Client: What surface does my minibinder cover on the NUMOD1 domain-containing DNA-binding protein from Ligilactobacillus salivarius?

The target: MELMEAIKSLERWRPIAEWDDHINELPKSLTTAWQMILEVRKPESVKTMVSQKDIKDMVEAIQDDVPPSTVFRWYKLNYTRKNAEILGIDDVVEEYYRRTKSFYVVDTETNEIKKFANRSELARYFNRNQTTISNYINADKNVWGTRKKIYSYTIFKQRKEFKA

The starting binder: SLAGLSPAQLALYLINQEQISEYIEKVKKFRKRIPGEDDLSDEEILAQMDEDAELEERYDSDDEEEQQ

Here is the predicted structure of the unmutated complex.
Amino acid sequence: MELMEAIKSLERWRPIAEWDDHINELPKSLTTAWQMILEVRKPESVKTMVSQKDIKDMVEAIQDDVPPSTVFRWYKLNYTRKNAEILGIDDVVEEYYRRTKSFYVVDTETNEIKKFANRSELARYFNRNQTTISNYINADKNVWGTRKKIYSYTIFKQRKEFKA
Amino acid sequence: SLAGLSPAQLALYLINQEQISEYIEKVKKFRKRIPGEDDLSDEEILAQMDEDAELEERYDSDDEEEQQ
């Protein structure tokens, strides 16, 4: 559906001057047309808020493991996947979480901690399938048949757990 | 504060404290590149960190903010 077709569809429903007063009455059949108009506004706003130099500086900070939500705030950008895609840095954000999300296995008798990068490593370590392991992540109970518990944390999650 | 923590939880707390220290250092490093941004105290940086953490849940859920 092209933008002019979206506008025409909405005009058949109501004159443009009335749209703001009747948004709550928008038929479901026109939701796609309405979103097309809103998206025109949003992408242009984001592109004019940051320069290419700003984007480069954002990437460098995220690659140095500054959380992307913090970096987006510095540049007054809403932290959403859509905006990361518009800026062309969604892959940088995804790589950040791949690098920084950690899984910890705690032996509840010795208190030794082992770090794992992903669920596949956990599954191999416990000799369990990945679905079974996922049920134990942050459940605060021992993996069946073991004395070990699994935690998964980002820096923000750990901060919330241990804020003092 | 720490009194209810098991030894494993205490070890995770200490790991977290090291990560928090690195976060503060990196925030201070990169904020110097942004014009008009002056020094923040460590406490101010952590307060902003707490605000930023709330945004993490929205990143993957969203299409868009709820309209109007």

Consultant: Its two helices lie across the target's helices around Trp74 and Arg159, reaching the strands around Tyr104. All structures and binding effects here are computed, not measured. Each round changes the template, meaning the best binder so far.

Client: Is Tyr23→Asn + Asp50→Gln beneficial for engaging the target?

Consultant: No, it is predicted to be highly detrimental, with no reliable pose. Tyr23 rests on the target's Pro67 and Ile155 and hydrogen-bonds to its Thr70, while Asp50 pairs with its Arg159 and Lys163. Losing either the ring or the charge could be responsible.

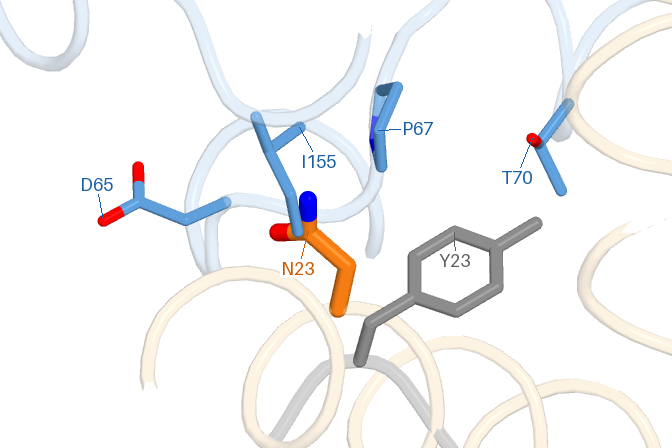
Tyr23→Asn overlaid on the earlier pose, old side chain gray and new orange, with target Pro67, Thr70 and Ile155 in blue. Here and below, any dashes link polar atoms that lie close in one sampled model; the text goes by what most predictions agree on, which may be fewer bonds.

Client: Is Lys26→Tyr + Ala53→Phe tolerated without loss of affinity?

Consultant: No, predicted affinity drops sharply, and placement becomes uncertain. Lys26 hydrogen-bonds to the backbone of target Asp64, and Ala53 sits against target Phe156. Either new ring may be too bulky.

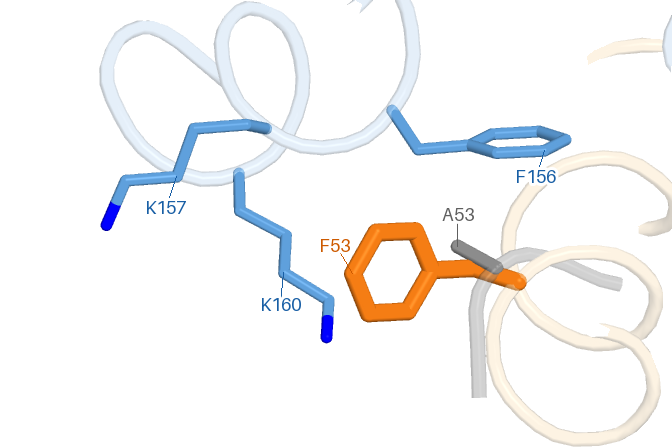
Ala53→Phe overlaid on the earlier pose, near target Phe156 and Lys160.

Client: With Pro7→His + Lys26→Gly, does the binder become less sticky?

Consultant: No, it is modelled as about equally sticky, so the template stays. His7 settles against target Asn111, while Gly26 gives up the bond to target Asp64. That bond seems dispensable, though a new salt bridge from binder Glu37 to target Arg73 may compensate.

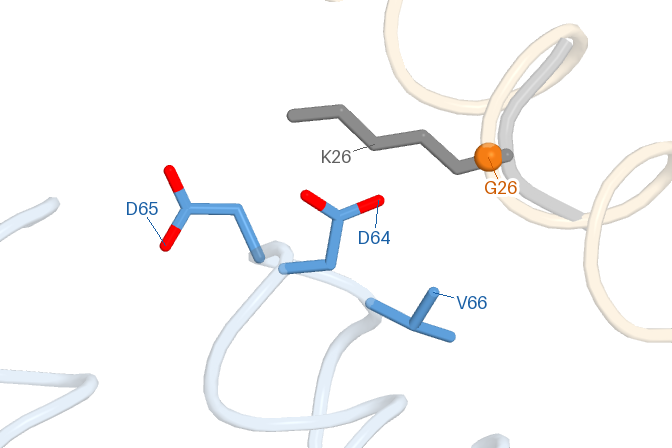
Lys26→Gly near target Asp64 and Val66.

Client: I need a binder at least as good as the template. Does Arg31→Asn clear that bar?

Consultant: No, it is predicted to fall far short, without a dependable pose. Arg31 lies on target Trp74, but the previous variant loses that contact harmlessly, so contacts don't explain this. Asparagine's poor fit in helices might.

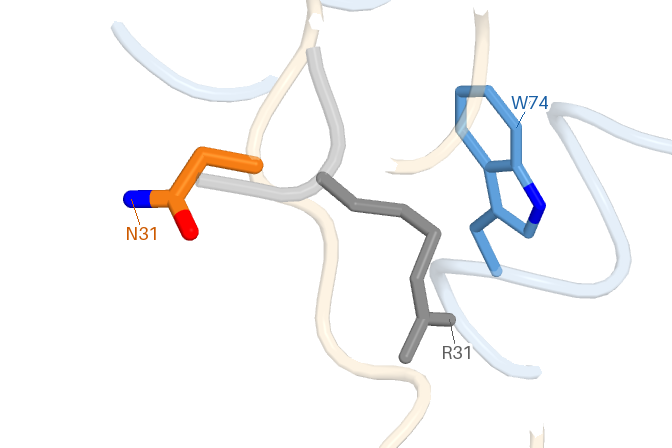
Arg31→Asn near target Trp74.

Client: Can Ile20→Phe + Tyr23→Leu be regarded as beneficial?

Consultant: No, it is computed to be very damaging, leaving no trustworthy pose. Phenylalanine may crowd the target's Ile155 and Arg159, where Ile20 nestles, and Leu23 cannot hydrogen-bond to its Thr70. Both variants lacking Tyr23 fare badly, though neither isolates it.

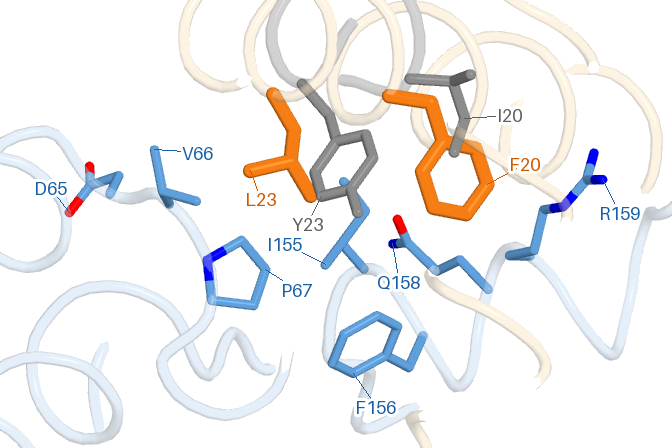
Ile20→Phe + Tyr23→Leu overlaid on the earlier pose, near target Pro67, Ile155 and Arg159.

Client: Does affinity survive Asp52→Glu + Glu56→Lys?

Consultant: No, the predicted loss is large, and no convincing pose emerges. Asp52 bonds to the target's Ser69, Thr70 and Arg73, and Glu56 to its Ser69 and Tyr97. Lengthening one acid and reversing the other's charge probably disrupts this polar network.

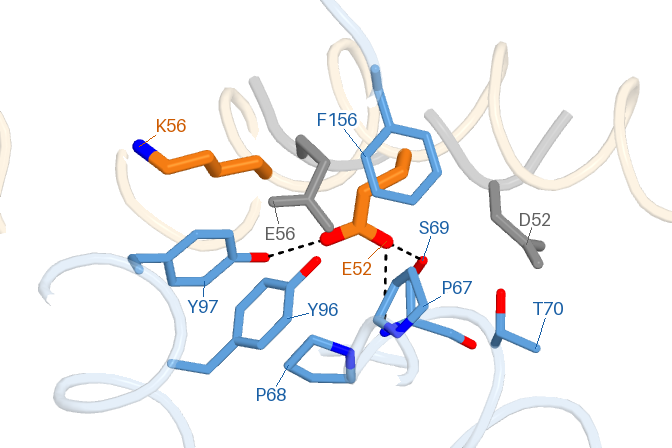
Asp52→Glu + Glu56→Lys near target Ser69, Thr70 and Tyr97.

Client: Does Ala8→Glu make the binder less sticky?

Consultant: No, it is predicted to become stickier, and this becomes the template. Ala8, early in the first helix, only touches target Val106. Glutamate reaches target Lys149, forming a salt bridge that apparently outweighs repulsion from the target's nearby Asp140. Binder Ala11 and Ile15 also settle onto target Ile113.

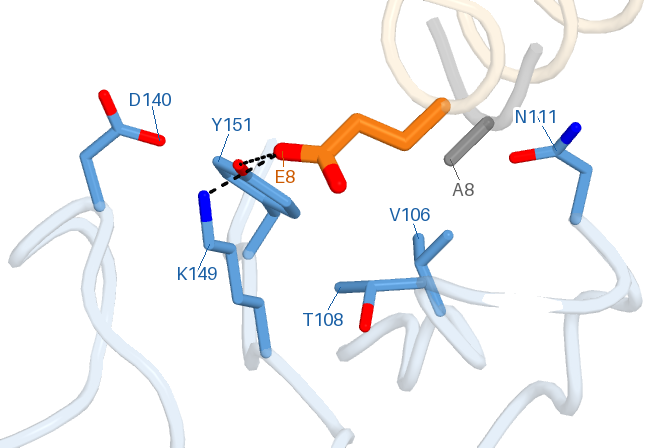
Ala8→Glu near target Val106, Asp140 and Lys149.

Client: Is Ile15→Phe + Lys29→Arg at least as good as the template?

Consultant: No, it falls short in the prediction. Phe15 keeps isoleucine's target partners, Tyr104 and Ile113, and Arg29 keeps the salt bridge to target Asp64. However, binder Gln19 and Asp52 lose hydrogen bonds, so the larger ring may be nudging the binder out of place.

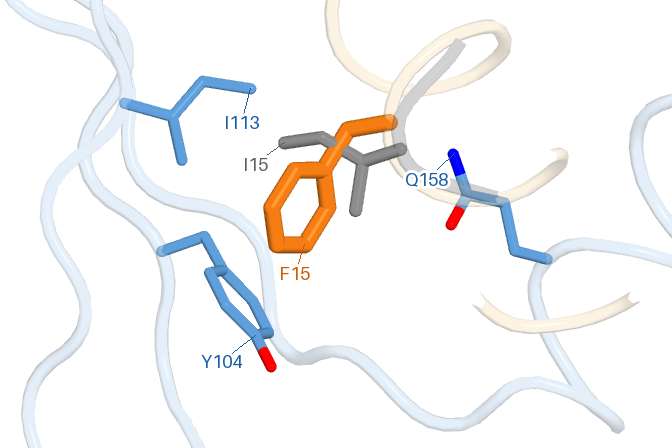
Ile15→Phe beside target Tyr104 and Ile113.

Client: Does Ile34→Leu + Pro35→Leu benefit engagement?

Consultant: Yes, it is predicted to be beneficial, and both changes enter the template. At the first helix's end, Leu35 takes over the target's Trp74 and Tyr75 from Ile34, while Leu34 turns to target Asp57. Pro35 has no lasting contact, so the pair plausibly buries more surface and steadies the helix.

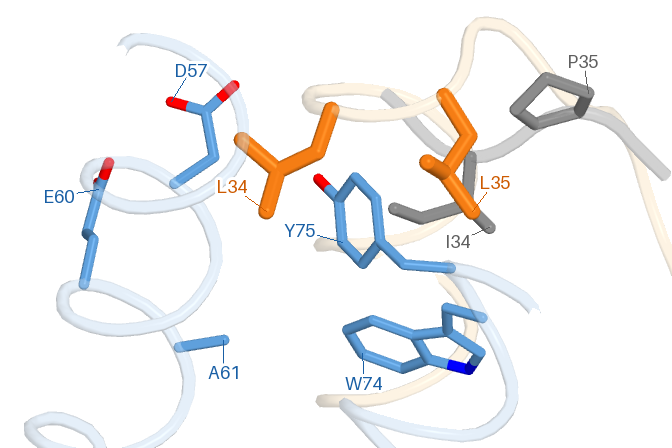
Ile34→Leu + Pro35→Leu near target Asp57, Trp74 and Tyr75, with the old binder overlaid on the new pose.

Client: Is Leu35→Ala + Glu54→Gln tolerated?

Consultant: No, predicted affinity is lost. Alanine no longer reaches the target's Trp74 and Tyr75, and neutral glutamine drops the salt bridge Glu54 makes with target Lys160 in this template. Either loss could matter.

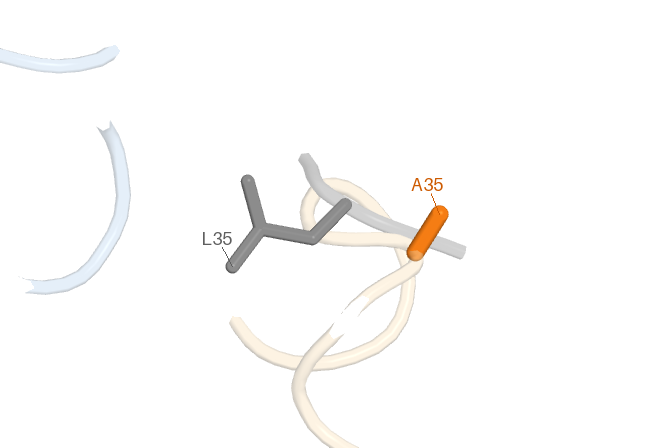
Leu35→Ala, with the old binder overlaid on the new pose and no target residue close enough to draw.

Client: Is the binder less sticky with Asn16→Tyr + Gln19→Ser?

Consultant: No, it is expected to be stickier, and both changes carry forward. Asn16 touches target Gln158 and bonds to the backbone of target Ile155. Tyrosine spreads across the target's Gln158, Arg159 and Phe162, hydrogen-bonding to Arg159. Ser19 bonds to target Gln158 instead of Tyr104. The broader coverage may help, but the pair shares the credit.

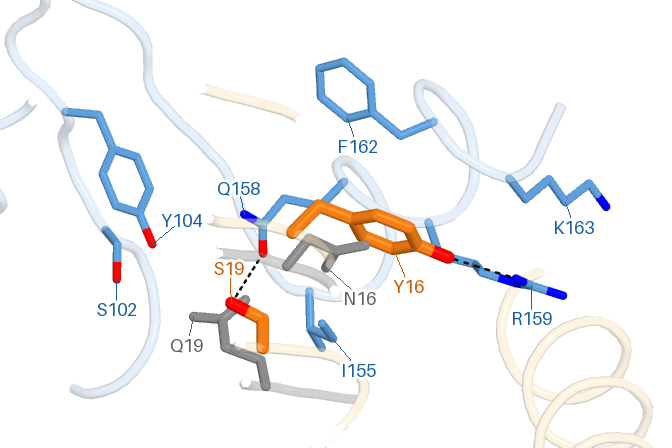
Asn16→Tyr + Gln19→Ser among target Tyr104, Gln158, Arg159 and Phe162.

Client: Does Phe30→Tyr + Asp62→Gly clear the bar the template sets?

Consultant: Yes, it roughly matches it in the prediction, without replacing it. Tyr30 keeps phenylalanine's seat among the target's Glu60, Ala61, Val66 and Trp74, adding a hydrogen bond to its Asp64. Position 62 only grazes the target either way. Binder Asp60 loses its salt bridge to target Arg81, perhaps offsetting the gain.

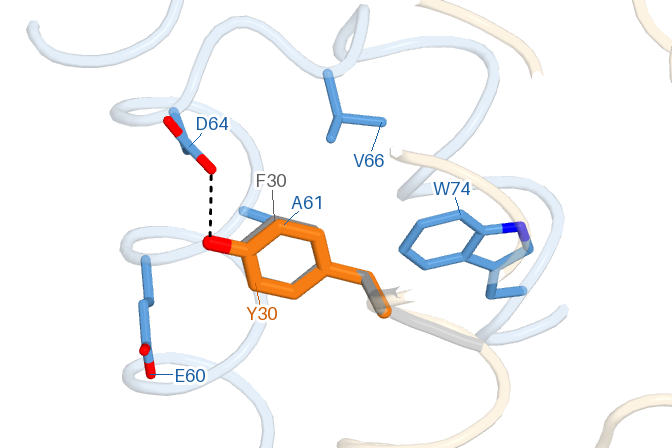
Phe30→Tyr among target Glu60, Asp64, Val66 and Trp74.

Client: Would you call Lys29→Arg + Glu66→Asp beneficial?

Consultant: No, it is computed to be inconsequential, and the template stands. Either base pairs with target Asp64, and the binder's tail merely stops brushing target Asn78. This points to Ile15→Phe as the likelier culprit in the earlier round with Arg29.

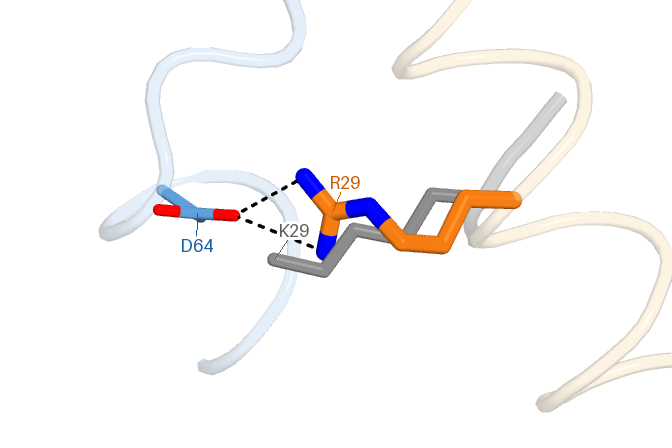
Lys29→Arg beside target Asp64.

Client: Is affinity preserved with Tyr16→Lys + Lys26→Ala?

Consultant: No, modelled affinity falls steeply. Lys16 bonds to the backbone of target Phe162 but abandons target Arg159, whose charge it shares. Ala26 loses the bond to target Asp64. Since glycine at 26 is tolerated earlier, I suspect mainly the loss of Tyr16.

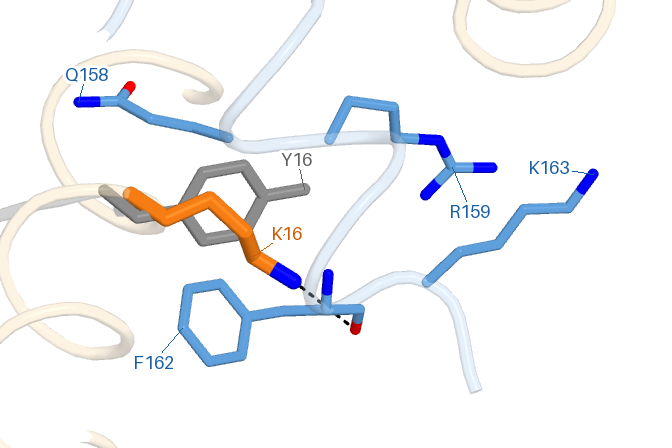
Tyr16→Lys near target Gln158, Arg159 and Phe162.

Client: Does Asp50→Arg + Asp52→Glu reduce stickiness?

Consultant: Yes, the binder is predicted to be far less sticky, and its pose shifts. Arg50 forfeits the salt bridges to the target's Arg159 and Lys163, which probably repel it. Glu52 still bonds to the target's Thr70 and Arg73 but leaves its Phe156. Even distant binder Glu8 loses target Lys149.

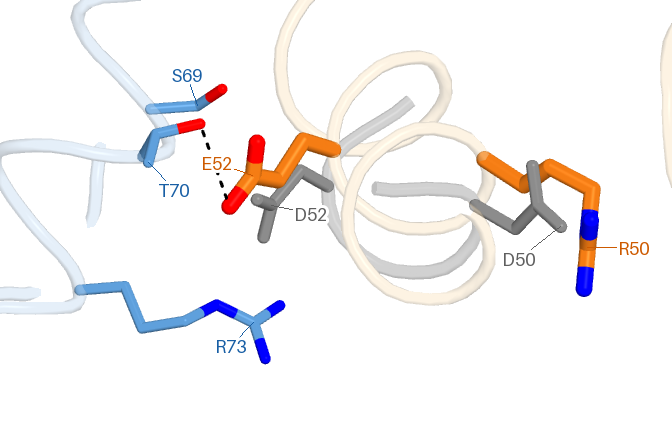
Asp50→Arg + Asp52→Glu with target Ser69, Thr70 and Arg73, the old binder overlaid on the new pose.

Client: Does Tyr16→Phe + Leu35→Lys measure up to the template?

Consultant: No, it is expected to fall short. Lacking the hydroxyl, Phe16 leaves target Arg159 for the target's Tyr104 and Tyr153. Lys35 hardly meets the target's Trp74 and Tyr75, whose rings likely prefer leucine. Both changes may contribute.

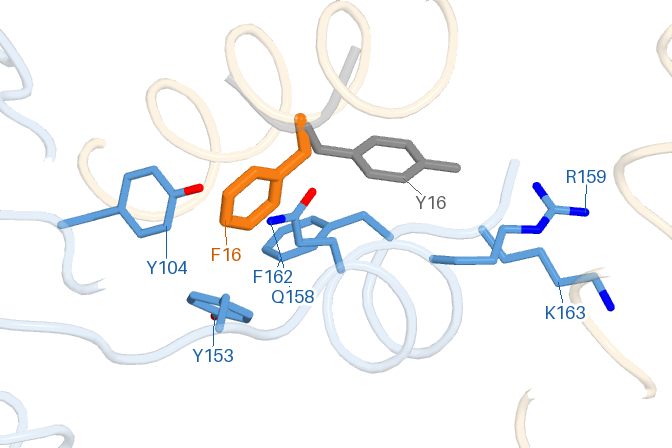
Tyr16→Phe among target Tyr104, Tyr153, Arg159 and Phe162.

Client: Is Gln48→Leu + Glu56→Arg good for engagement?

Consultant: No, it is predicted to be strongly detrimental. Leu48 still touches target Arg73 but cannot hydrogen-bond to it. Arg56 trades bonds to the target's Ser69 and Tyr97 for one to its Thr100. Both variants with a base at 56 fare badly, suggesting an acid suits it, though each carries another change.

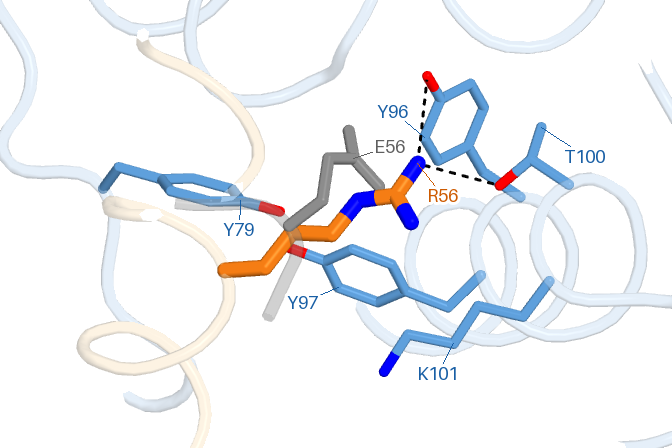
Glu56→Arg near target Tyr97 and Thr100, with the old binder overlaid on the new pose.

Client: Is Glu8→Ile + Leu12→Val tolerated without losing affinity?

Consultant: No, computed affinity declines. Ile8 lies on the target's Val106 and Ile113 but cannot pair with its Lys149. The shorter Val12 loses the target's Val106, Ile113 and Tyr151, probably underfilling that hydrophobic patch.

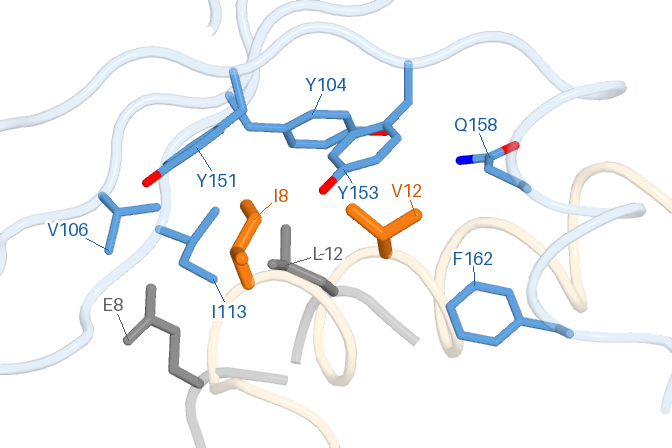
Glu8→Ile + Leu12→Val near target Val106, Ile113 and Tyr151.

Client: Which design is best overall?

Consultant: The one carrying Ala8→Glu + Asn16→Tyr + Gln19→Ser + Ile34→Leu + Pro35→Leu, predicted to bind far better than the start, with a confidently modelled interface.

Its sequence: SLAGLSPEQLALYLIYQESISEYIEKVKKFRKRLLGEDDLSDEEILAQMDEDAELEERYDSDDEEEQQ

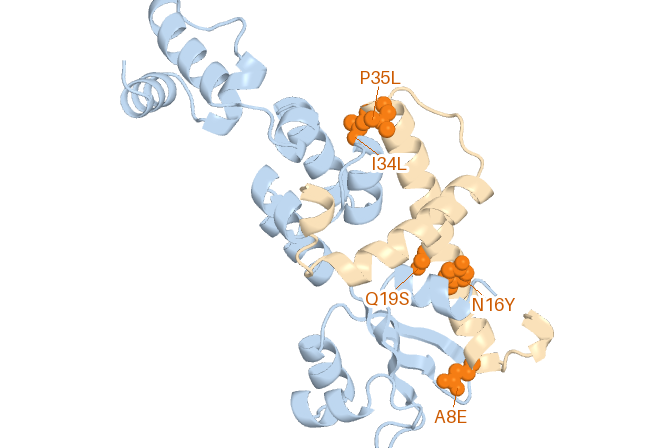
The final complex, target pale blue and binder pale orange, with side chains that differ from the start as orange spheres.

Client: What does this target want from a binder?

Consultant: On the first helix, the predictions favor an acid at 8 for target Lys149, leucine at 12 and isoleucine at 15 against the target's strands, and tyrosine at 16, with serine at 19, beside target Gln158 and Arg159. They also favor Tyr23 at target Thr70, and an aromatic at 30 and leucine at 35 around target Trp74.

On the second helix, they favor Asp50 facing the target's Arg159 and Lys163, and Asp52 and Glu56 at its polar patch around Ser69. Binder Met49 and Tyr59 also pack broadly, but are untested.

They disfavor asparagine at 31, positive charge at 16, 35, 50 or 56, bulky rings at 15, 20 or 53, and smaller side chains at 12 or 35. Most of this is inferred from paired changes, since only Ala8→Glu and Arg31→Asn are tested alone.